A tryptophan near the N-terminus of the target, a flagellar protein from Bacillaceae, sits in a site built from helices and loops. The binder is a nanobody, and numbering runs sequentially along each chain.

Target: MCVWEQFLTVTKELKHTVEQPVTDQNRAGIIADIQKLLAKRDDLLPHLPQPSRSEQELVRAVGNHDLVINQKMEFLFEGLKRDMRNMKKQKKSKQSYTNPYQSISGYDGMYLDHKK

Starting nanobody: QWQLVESGGGLVQAGGSLRLSCTASGRDIIGDHMGWYRQTAGNEREWVAFITSNGRTSYADSVKGRFTISRDNAKNTVYLQMNSLKPEDTAVYYCARYSFDFDRGDFLWYWGQGTPVTVSS

Backbone model:
């Protein structure tokens, strides 16, 4: 499997993972899966070759999936911010709350055109 | 005009340190991934270190624990701190910039001209 095909495969898995409905019960598992998949993508990034003509479709597919992934990650992150604010209002109740998305809050932006 | 200019290479004794710099001119590096690669005569270019647009870093096994990549987006500069240098680190070091073109389905590497590093025993 070429490196672009591997990258697309991991990207599809990441998209599937972020599209899952998040509950209190599965949130930690989803975050762990996201972290694992982002690490797999980071391992592939330095090895991506100049795409061949036939691989350009794979690169476009990665970009399209990344748009969805970024939107879903933003949604998860904003939900976490609300949860952290609510826990601070209840801080007299008990434990400190850590940001479960902190390791993924810097998700890579796969946008090719930063400025036009 | 878009260029990457490396500096900081040279001759150093084994066990020594060097810091390489790579400065981008023109378009800023915000949003791009950056890396360092090296090449010895007769061999293909070898990956050394990589830093994503969001600051996540990765390293080739041969340099882990000795080399550190960092970026300063305000200065459009990427650094490679090389410690505990060995003769096998001798190579020409290249800075690289990853640029995706989502609309064209393209992924472009932009390379500097390279800075030679020689580690003597």
């Amino acid at each position: 499997m070429c490196v672009w095909e591997q990258f697309l495969t991991v990207t599809k898995e990441l998209k599937h993972t972020v599209e899952q409905p998040v509950t209190d019960q599965n949130r930690a598992g989803i975050i762990a899966d996201i972290q694992k998949l982002l690490a797999k993508r980071d391992d592939l990034l330095p090895h991506l070759p100049q795409p061949s003509r036939s691989e350009q479709e794979l690169v476009r597919a990665v970009g399209n999936h990344d748009l969805v992934i970024n939107q879903k990650m933003e949604f998860l992150f904003e939900g976490l911010k609300r949860d952290m604010r609510n826990m601070k209002k209840q801080k007299k109740s008990k434990q400190s709350y850590t940001n479960p998305y902190q390791s993924i809050s810097g998700y890579d932006g796969m946008y090719l055109d930063h400025k036009k | 005009q878009w260029q990457l200019v490396e500096s900081g290479g040279g001759l150093v004794q084994a066990g020594g340190s060097l810091r390489l710099s790579c400065t981008a001119s023109g378009r800023d590096i915000i949003g791009d991934h950056m890396g360092w690669y090296r090449q010895t005569a007769g061999n293909e270019r070898e990956w050394v270190a990589f830093i994503t647009s969001n600051g996540r870093t990765s390293y080739a096994d041969s340099v882990k624990g000795r080399f550190t990549i960092s970026r300063d987006n305000a200065k459009n500069t990427v650094y490679l701190q090389m410690n505990s240098l060995k003769p096998e680190d001798t190579a020409v070091y290249y800075c690289a910039r990853y640029s995706f073109d989502f609309d064209r389905g393209d992924f472009l590497w932009y390379w500097g001209q390279g800075t030679p590093v020689t580690v003597s025993s």

All structures and outcomes here are computed predictions, untested at the bench. Each candidate mutates the best nanobody so far, called the parent, and is compared with it.

## Candidate 1

What comes of tyrosine in place of Phe102, proline in place of Arg104 and aspartate in place of Gly105, all in CDR3?

Result: Predicted affinity is about unchanged, and the parent stays. In a shifted pose, Tyr102 hydrogen-bonds to target Asp66 and Pro104 lies against target Gln56, Val59 and Arg60. Lost hydrogen bonds to target Arg60 and Gln50 may offset these gains.

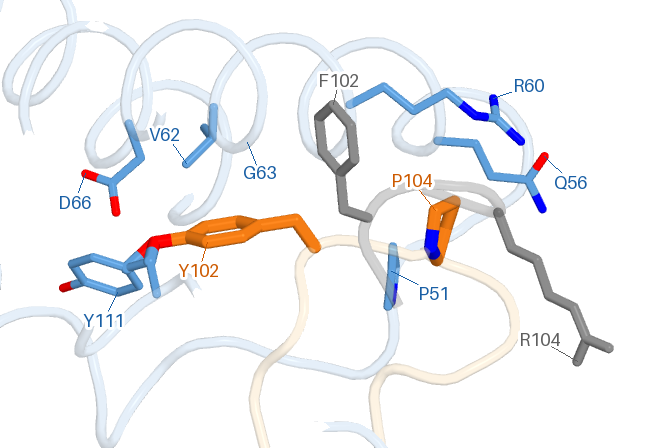
Tyr102 and Pro104 near target Arg60, Gly63 and Asp66, with old side chains gray, new ones orange and target residues blue. Throughout, dashed lines are the polar contacts of just the one model drawn; a bond that most other predictions lack is treated as absent in the text.

## Candidate 2

What about proline in place of Arg104 alone?

Result: Computed binding holds roughly level, so the parent remains. Proline, lacking an amide hydrogen, trades a backbone hydrogen bond to target Arg60 for packing against it. Arginine appears dispensable here.

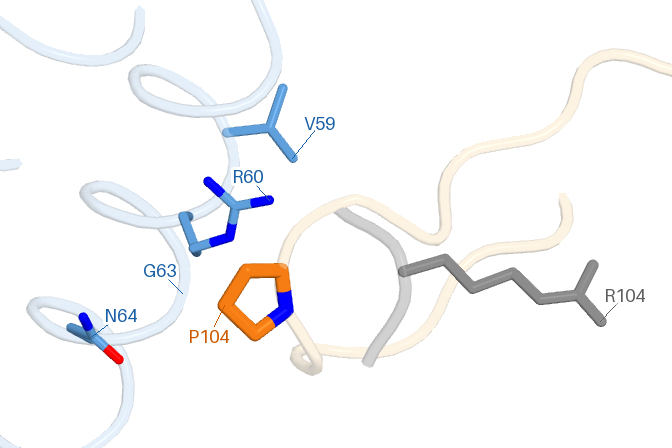
Pro104 near target Val59 and Arg60, with the parent overlaid on the new pose.

## Candidate 3

How does CDR3 take tryptophan in place of Phe100, tyrosine in place of Arg104 and valine in place of Asp106?

Result: Predicted affinity is far lower, with no reliable pose. In the parent, Phe100 rests on target Trp4 and Asp106 hydrogen-bonds to target Gln50. A larger ring may crowd the first contact, and valine's side chain cannot make the second.

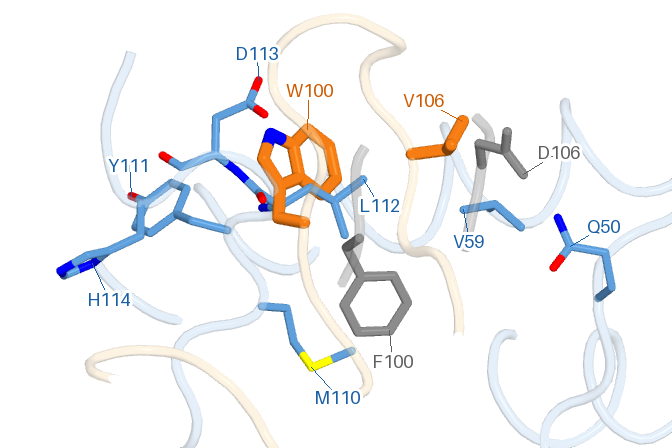
Trp100 and Val106 laid onto the parent's pose, near target Gln50 and Leu112.

## Candidate 4

What does tyrosine in place of Arg56 do in CDR2?

Result: Computed binding goes down sharply, and the pose becomes uncertain. Arg56 forms a salt bridge with target Asp42, so losing its positive charge is a likely cause.

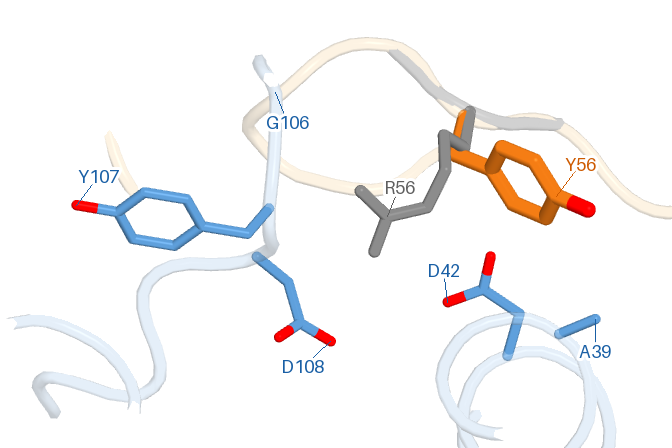
Tyr56 laid onto the parent's pose, near target Ala39 and Asp42.

## Candidate 5

What follows from asparagine in place of Ile30 in CDR1, histidine in place of Arg56 and glutamine in place of Phe102?

Result: Predicted affinity is lower. His56 offers target Asp42 a hydrogen bond instead of a salt bridge, Gln102 leaves target Gly63, and position 30 still has no steady contact. The pose shifts, and binder Phe100 loses target Trp4. Any of these losses could contribute.

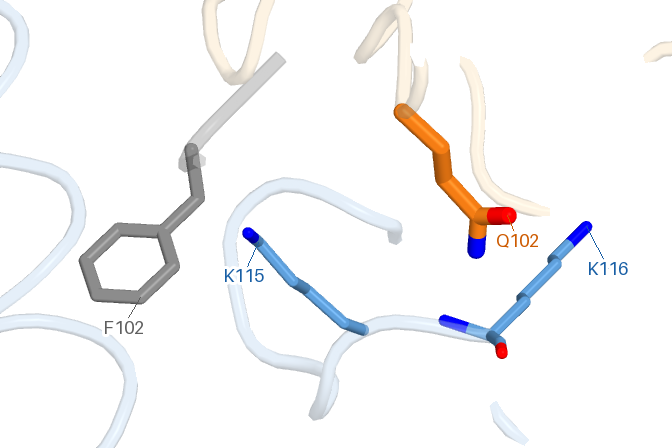
Gln102 near target Lys115 and Lys116, with the parent overlaid on the new pose.

## Candidate 6

How do leucine in place of Ile30, leucine in place of Gly31 and methionine in place of Phe107 fare?

Result: Computed binding goes far down. The parent's Phe107, in CDR3, contacts target Trp4, Leu48 and Pro51, while Gly31 grazes target His114. Without a dependable new pose, the cause stays open.

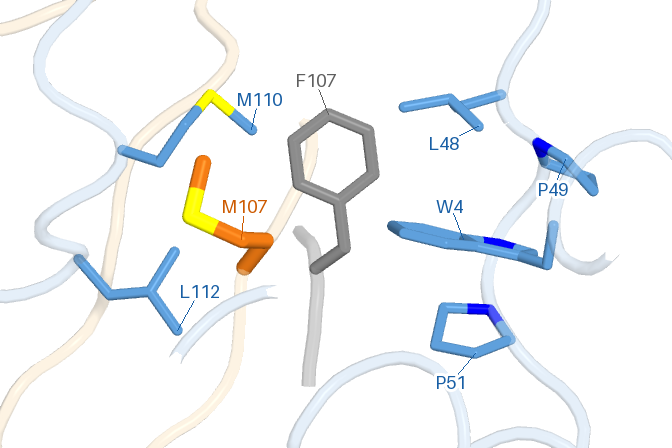
Met107 laid onto the parent's pose, near target Trp4, Leu48 and Pro51.

## Candidate 7

What about serine in place of Gly31, tyrosine in place of Gly105 and tyrosine in place of Phe107?

Result: This candidate has lower predicted affinity and cannot be placed with confidence. Replacing two glycines may restrict the loops, and position 107 brings a hydroxyl to a largely nonpolar contact.

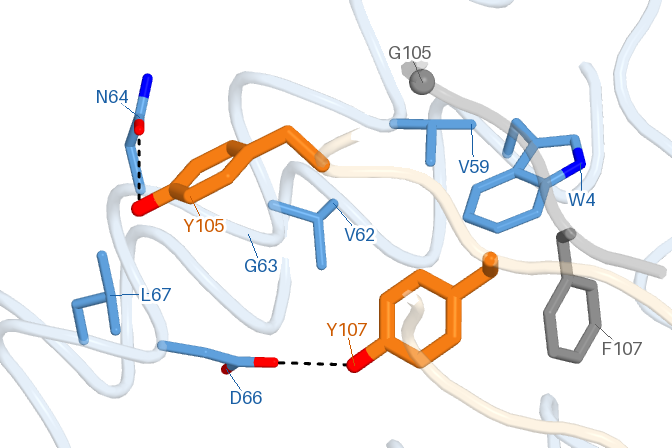
Tyr105 and Tyr107 with target Trp4, Val59 and Val62.

## Candidate 8

What happens with leucine in place of Asn54 and lysine in place of Ser58, both in CDR2, plus threonine in place of Phe102?

Result: Predicted affinity hardly moves, and the parent is kept. Leu54 meets target Gly106 and Asp108, Lys58 forms a salt bridge with target Asp43, and position 102 moves from target Gly63 to Tyr111. Lost hydrogen bonding to target Gln50 may cancel the gains.

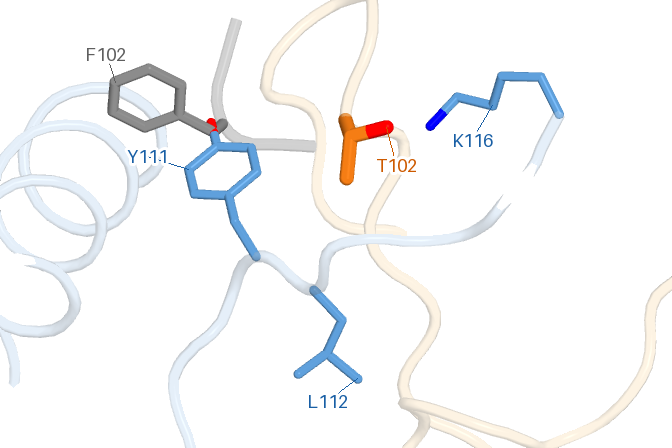
Thr102 near target Tyr111 and Leu112, with the parent overlaid on the new pose.

## Candidate 9

What do leucine in place of Gly31, methionine in place of Asn54 and methionine in place of Phe100 bring?

Result: Computed binding goes down steeply, leaving no trustworthy pose. Removing the aromatic ring beside target Trp4 could matter, as could added bulk at binder position 31.

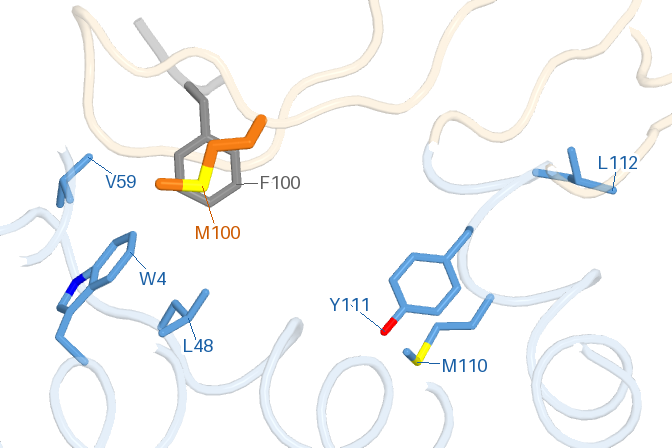
Met100 with target Trp4, Leu48 and Leu112.

## Candidate 10

How about glycine in place of Asp28, methionine in place of Phe50 and isoleucine in place of Ser53?

Result: Predicted affinity is much lower, and the pose is unresolved. Of the replaced residues, only CDR2's Phe50 has steady contacts, covering target Leu45 and Pro46. Losing its ring is a plausible but unisolated cause.

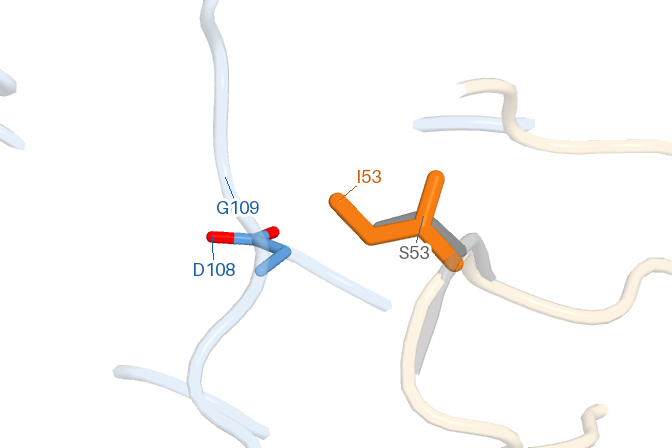
Ile53 laid onto the parent's pose, near target Asp108 and Gly109.

## Candidate 11

What does valine in place of Phe107 do?

Result: Predicted affinity is far higher, and this becomes the parent. Val107 gives up target Leu48 but keeps the packing on target Trp4 and Pro51 and the backbone hydrogen bond to Gln50. The contacts alone do not explain the gain; a compact, branched side chain may fit with less strain.

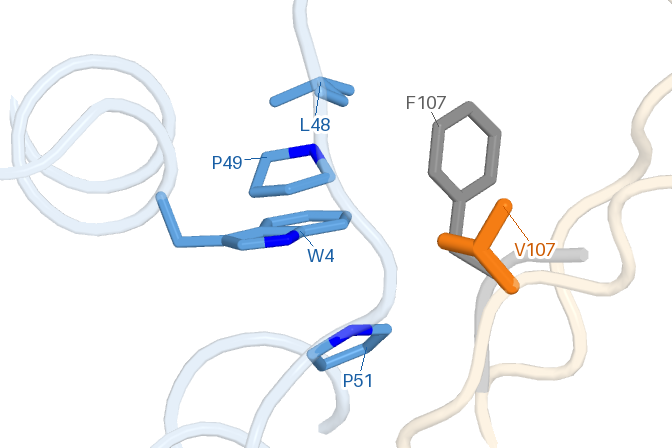
Val107 with target Trp4, Leu48 and Pro51.

## Candidate 12

How does threonine in place of Phe102 fare alone?

Result: Computed binding goes down. In this parent, Phe102 spans target Val59, Val62, Gly63, Leu112 and His114, whereas threonine retains only Gly63. New contacts elsewhere apparently fail to replace that broad packing. In candidate 8, the different parent or accompanying mutations may mask the cost.

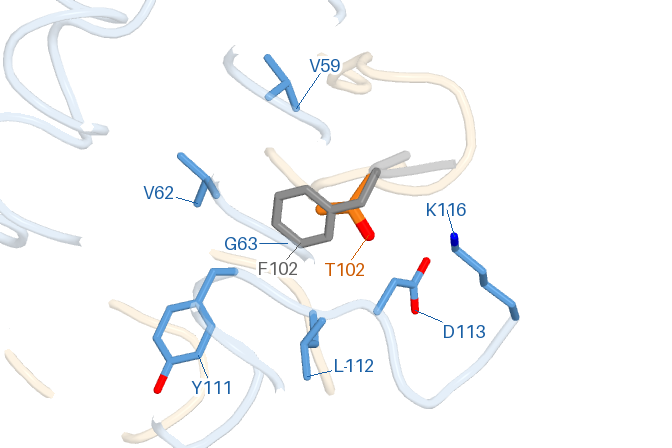
Thr102 with target Val59, Val62, Gly63 and Leu112.

## Candidate 13

What comes of tyrosine in place of Arg27, isoleucine in place of Thr52 and tyrosine in place of Asp101, one in each CDR?

Result: Computed binding goes up, and all three carry forward. Previously making little or no contact, these positions now engage: Tyr27 hydrogen-bonds to target Lys115, Ile52 presses against target Leu45, and Tyr101 lies along target Lys115 and Lys116. Binder Asp32 also gains a salt bridge to that Lys115. Holding the target's tail may help, though no mutation can be singled out.

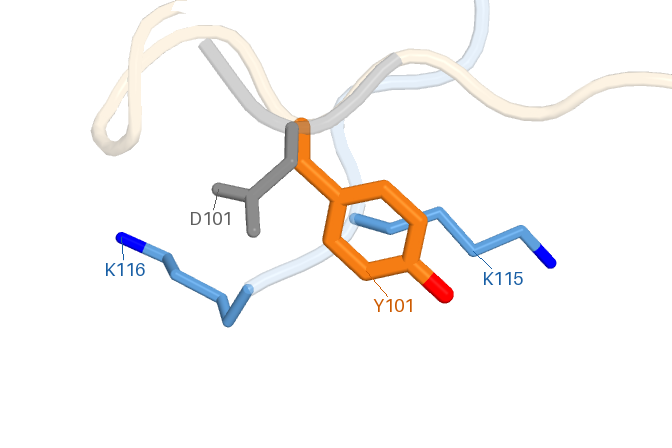
Tyr101 with target Lys115 and Lys116.

## Candidate 14

What about aspartate in place of Tyr101, tryptophan in place of Phe102 and proline in place of Arg104?

Result: Predicted affinity is far lower. In a different pose, Asp101 abandons the tail for target Lys94, Trp102 reaches target Trp4, Phe7 and Asp66 but loses Leu112 and His114, and Pro104 drops the hydrogen bonds to target Arg60 and Lys116. Releasing the tail may outweigh the new contacts.

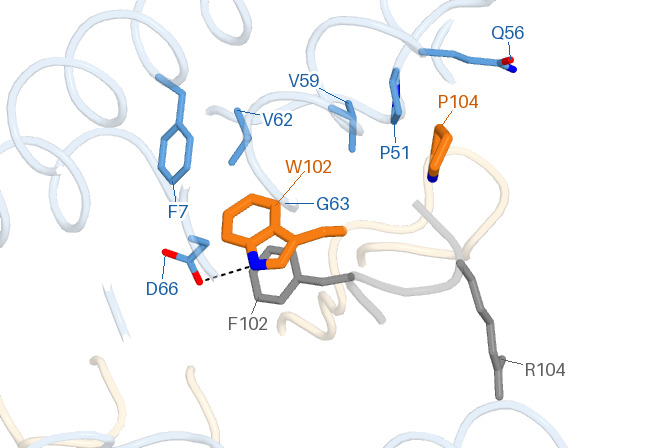
Trp102 and Pro104 near target Phe7, Val59 and Asp66, with the parent overlaid on the new pose.

## Candidate 15

What follows from tyrosine in place of Ser58, isoleucine in place of Arg97 and serine in place of Asp106?

Result: Computed binding goes down heavily, and no clear pose emerges. Removing CDR3's Arg97 should ease repulsion from target Lys115, but tyrosine may crowd target Pro46 and serine may not reach target Gln50.

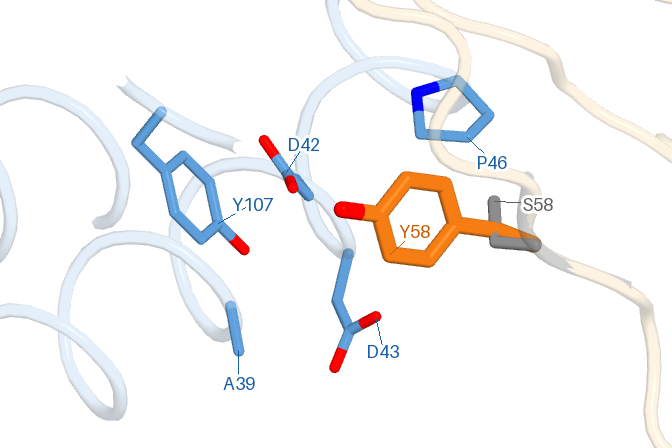
Tyr58 laid onto the parent's pose, near target Asp42, Asp43 and Pro46.

## Candidate 16

How do glutamine in place of Phe50, threonine in place of Arg104 and isoleucine in place of Trp109 fare?

Result: Much lower predicted affinity comes with an uncertain pose. The mutations remove the ring over target Leu45 and Pro46, along with side chains that hydrogen-bond to the target backbone at Lys116 and Leu48. Their effects cannot be separated.

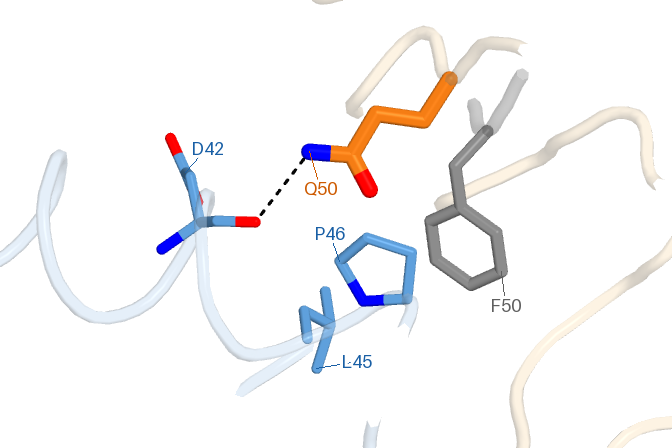
Gln50 with target Asp42, Leu45 and Pro46.

## Candidate 17

What happens with threonine in place of Ile52, leucine in place of Tyr98 and aspartate in place of Tyr101?

Result: Predicted affinity is higher, and the mutations are kept. Leu98, in CDR3, still contacts target Leu45 but lacks tyrosine's hydrogen bond. Thr52 turns to target Asp42, while positions 27 and 101 release target Lys115. Binder His33, Ser99 and Trp109 gain contacts with target Leu45, Asp113 and Pro46, respectively, suggesting a closer overall fit.

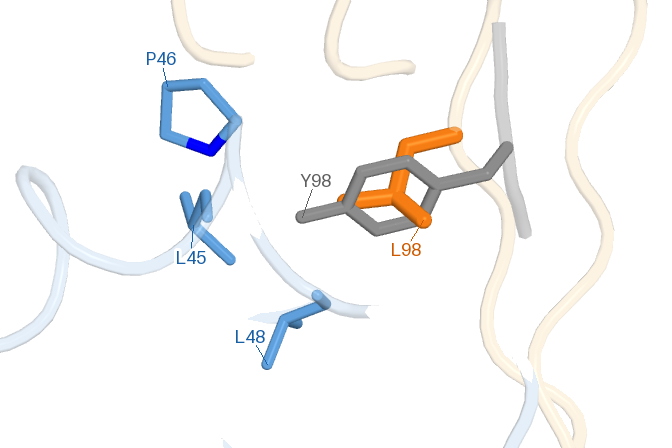
Leu98 with target Leu45, Pro46 and Leu48.

## What does this target want?

Candidate 17 ranks best overall, with far higher predicted affinity than the start. It differs from the start by Tyr27, Leu98 and Val107.

Final nanobody: QWQLVESGGGLVQAGGSLRLSCTASGYDIIGDHMGWYRQTAGNEREWVAFITSNGRTSYADSVKGRFTISRDNAKNTVYLQMNSLKPEDTAVYYCARLSFDFDRGDVLWYWGQGTPVTVSS

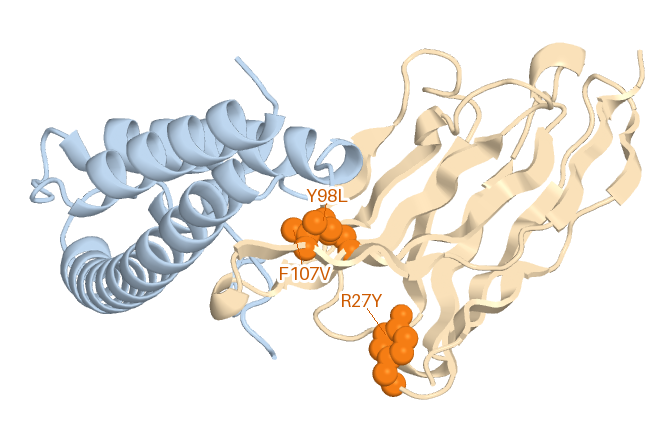
The final complex, with the target pale blue, the binder pale orange and side chains that differ from the start as orange spheres.

The predictions favor nonpolar cover for target Leu45 and Pro46, supplied by binder Trp47, Phe50 and Leu98, next to a positive Arg56 paired with target Asp42. In CDR3, they favor aromatic Phe100 and compact Val107 against target Trp4, with Phe102 bridging the helix around target Val62 and the tail. Binder Tyr37 and Trp109 hydrogen-bond to the target backbone, while Asp106 and the backbone of Val107 hold target Gln50.

The clearest things to avoid, each tested alone, are tyrosine at binder position 56, threonine at 102 and bulky phenylalanine at 107. Replacing binder Gly31, Phe50, Phe100 or Asp106 also consistently accompanies lower predicted affinity, though always alongside other mutations.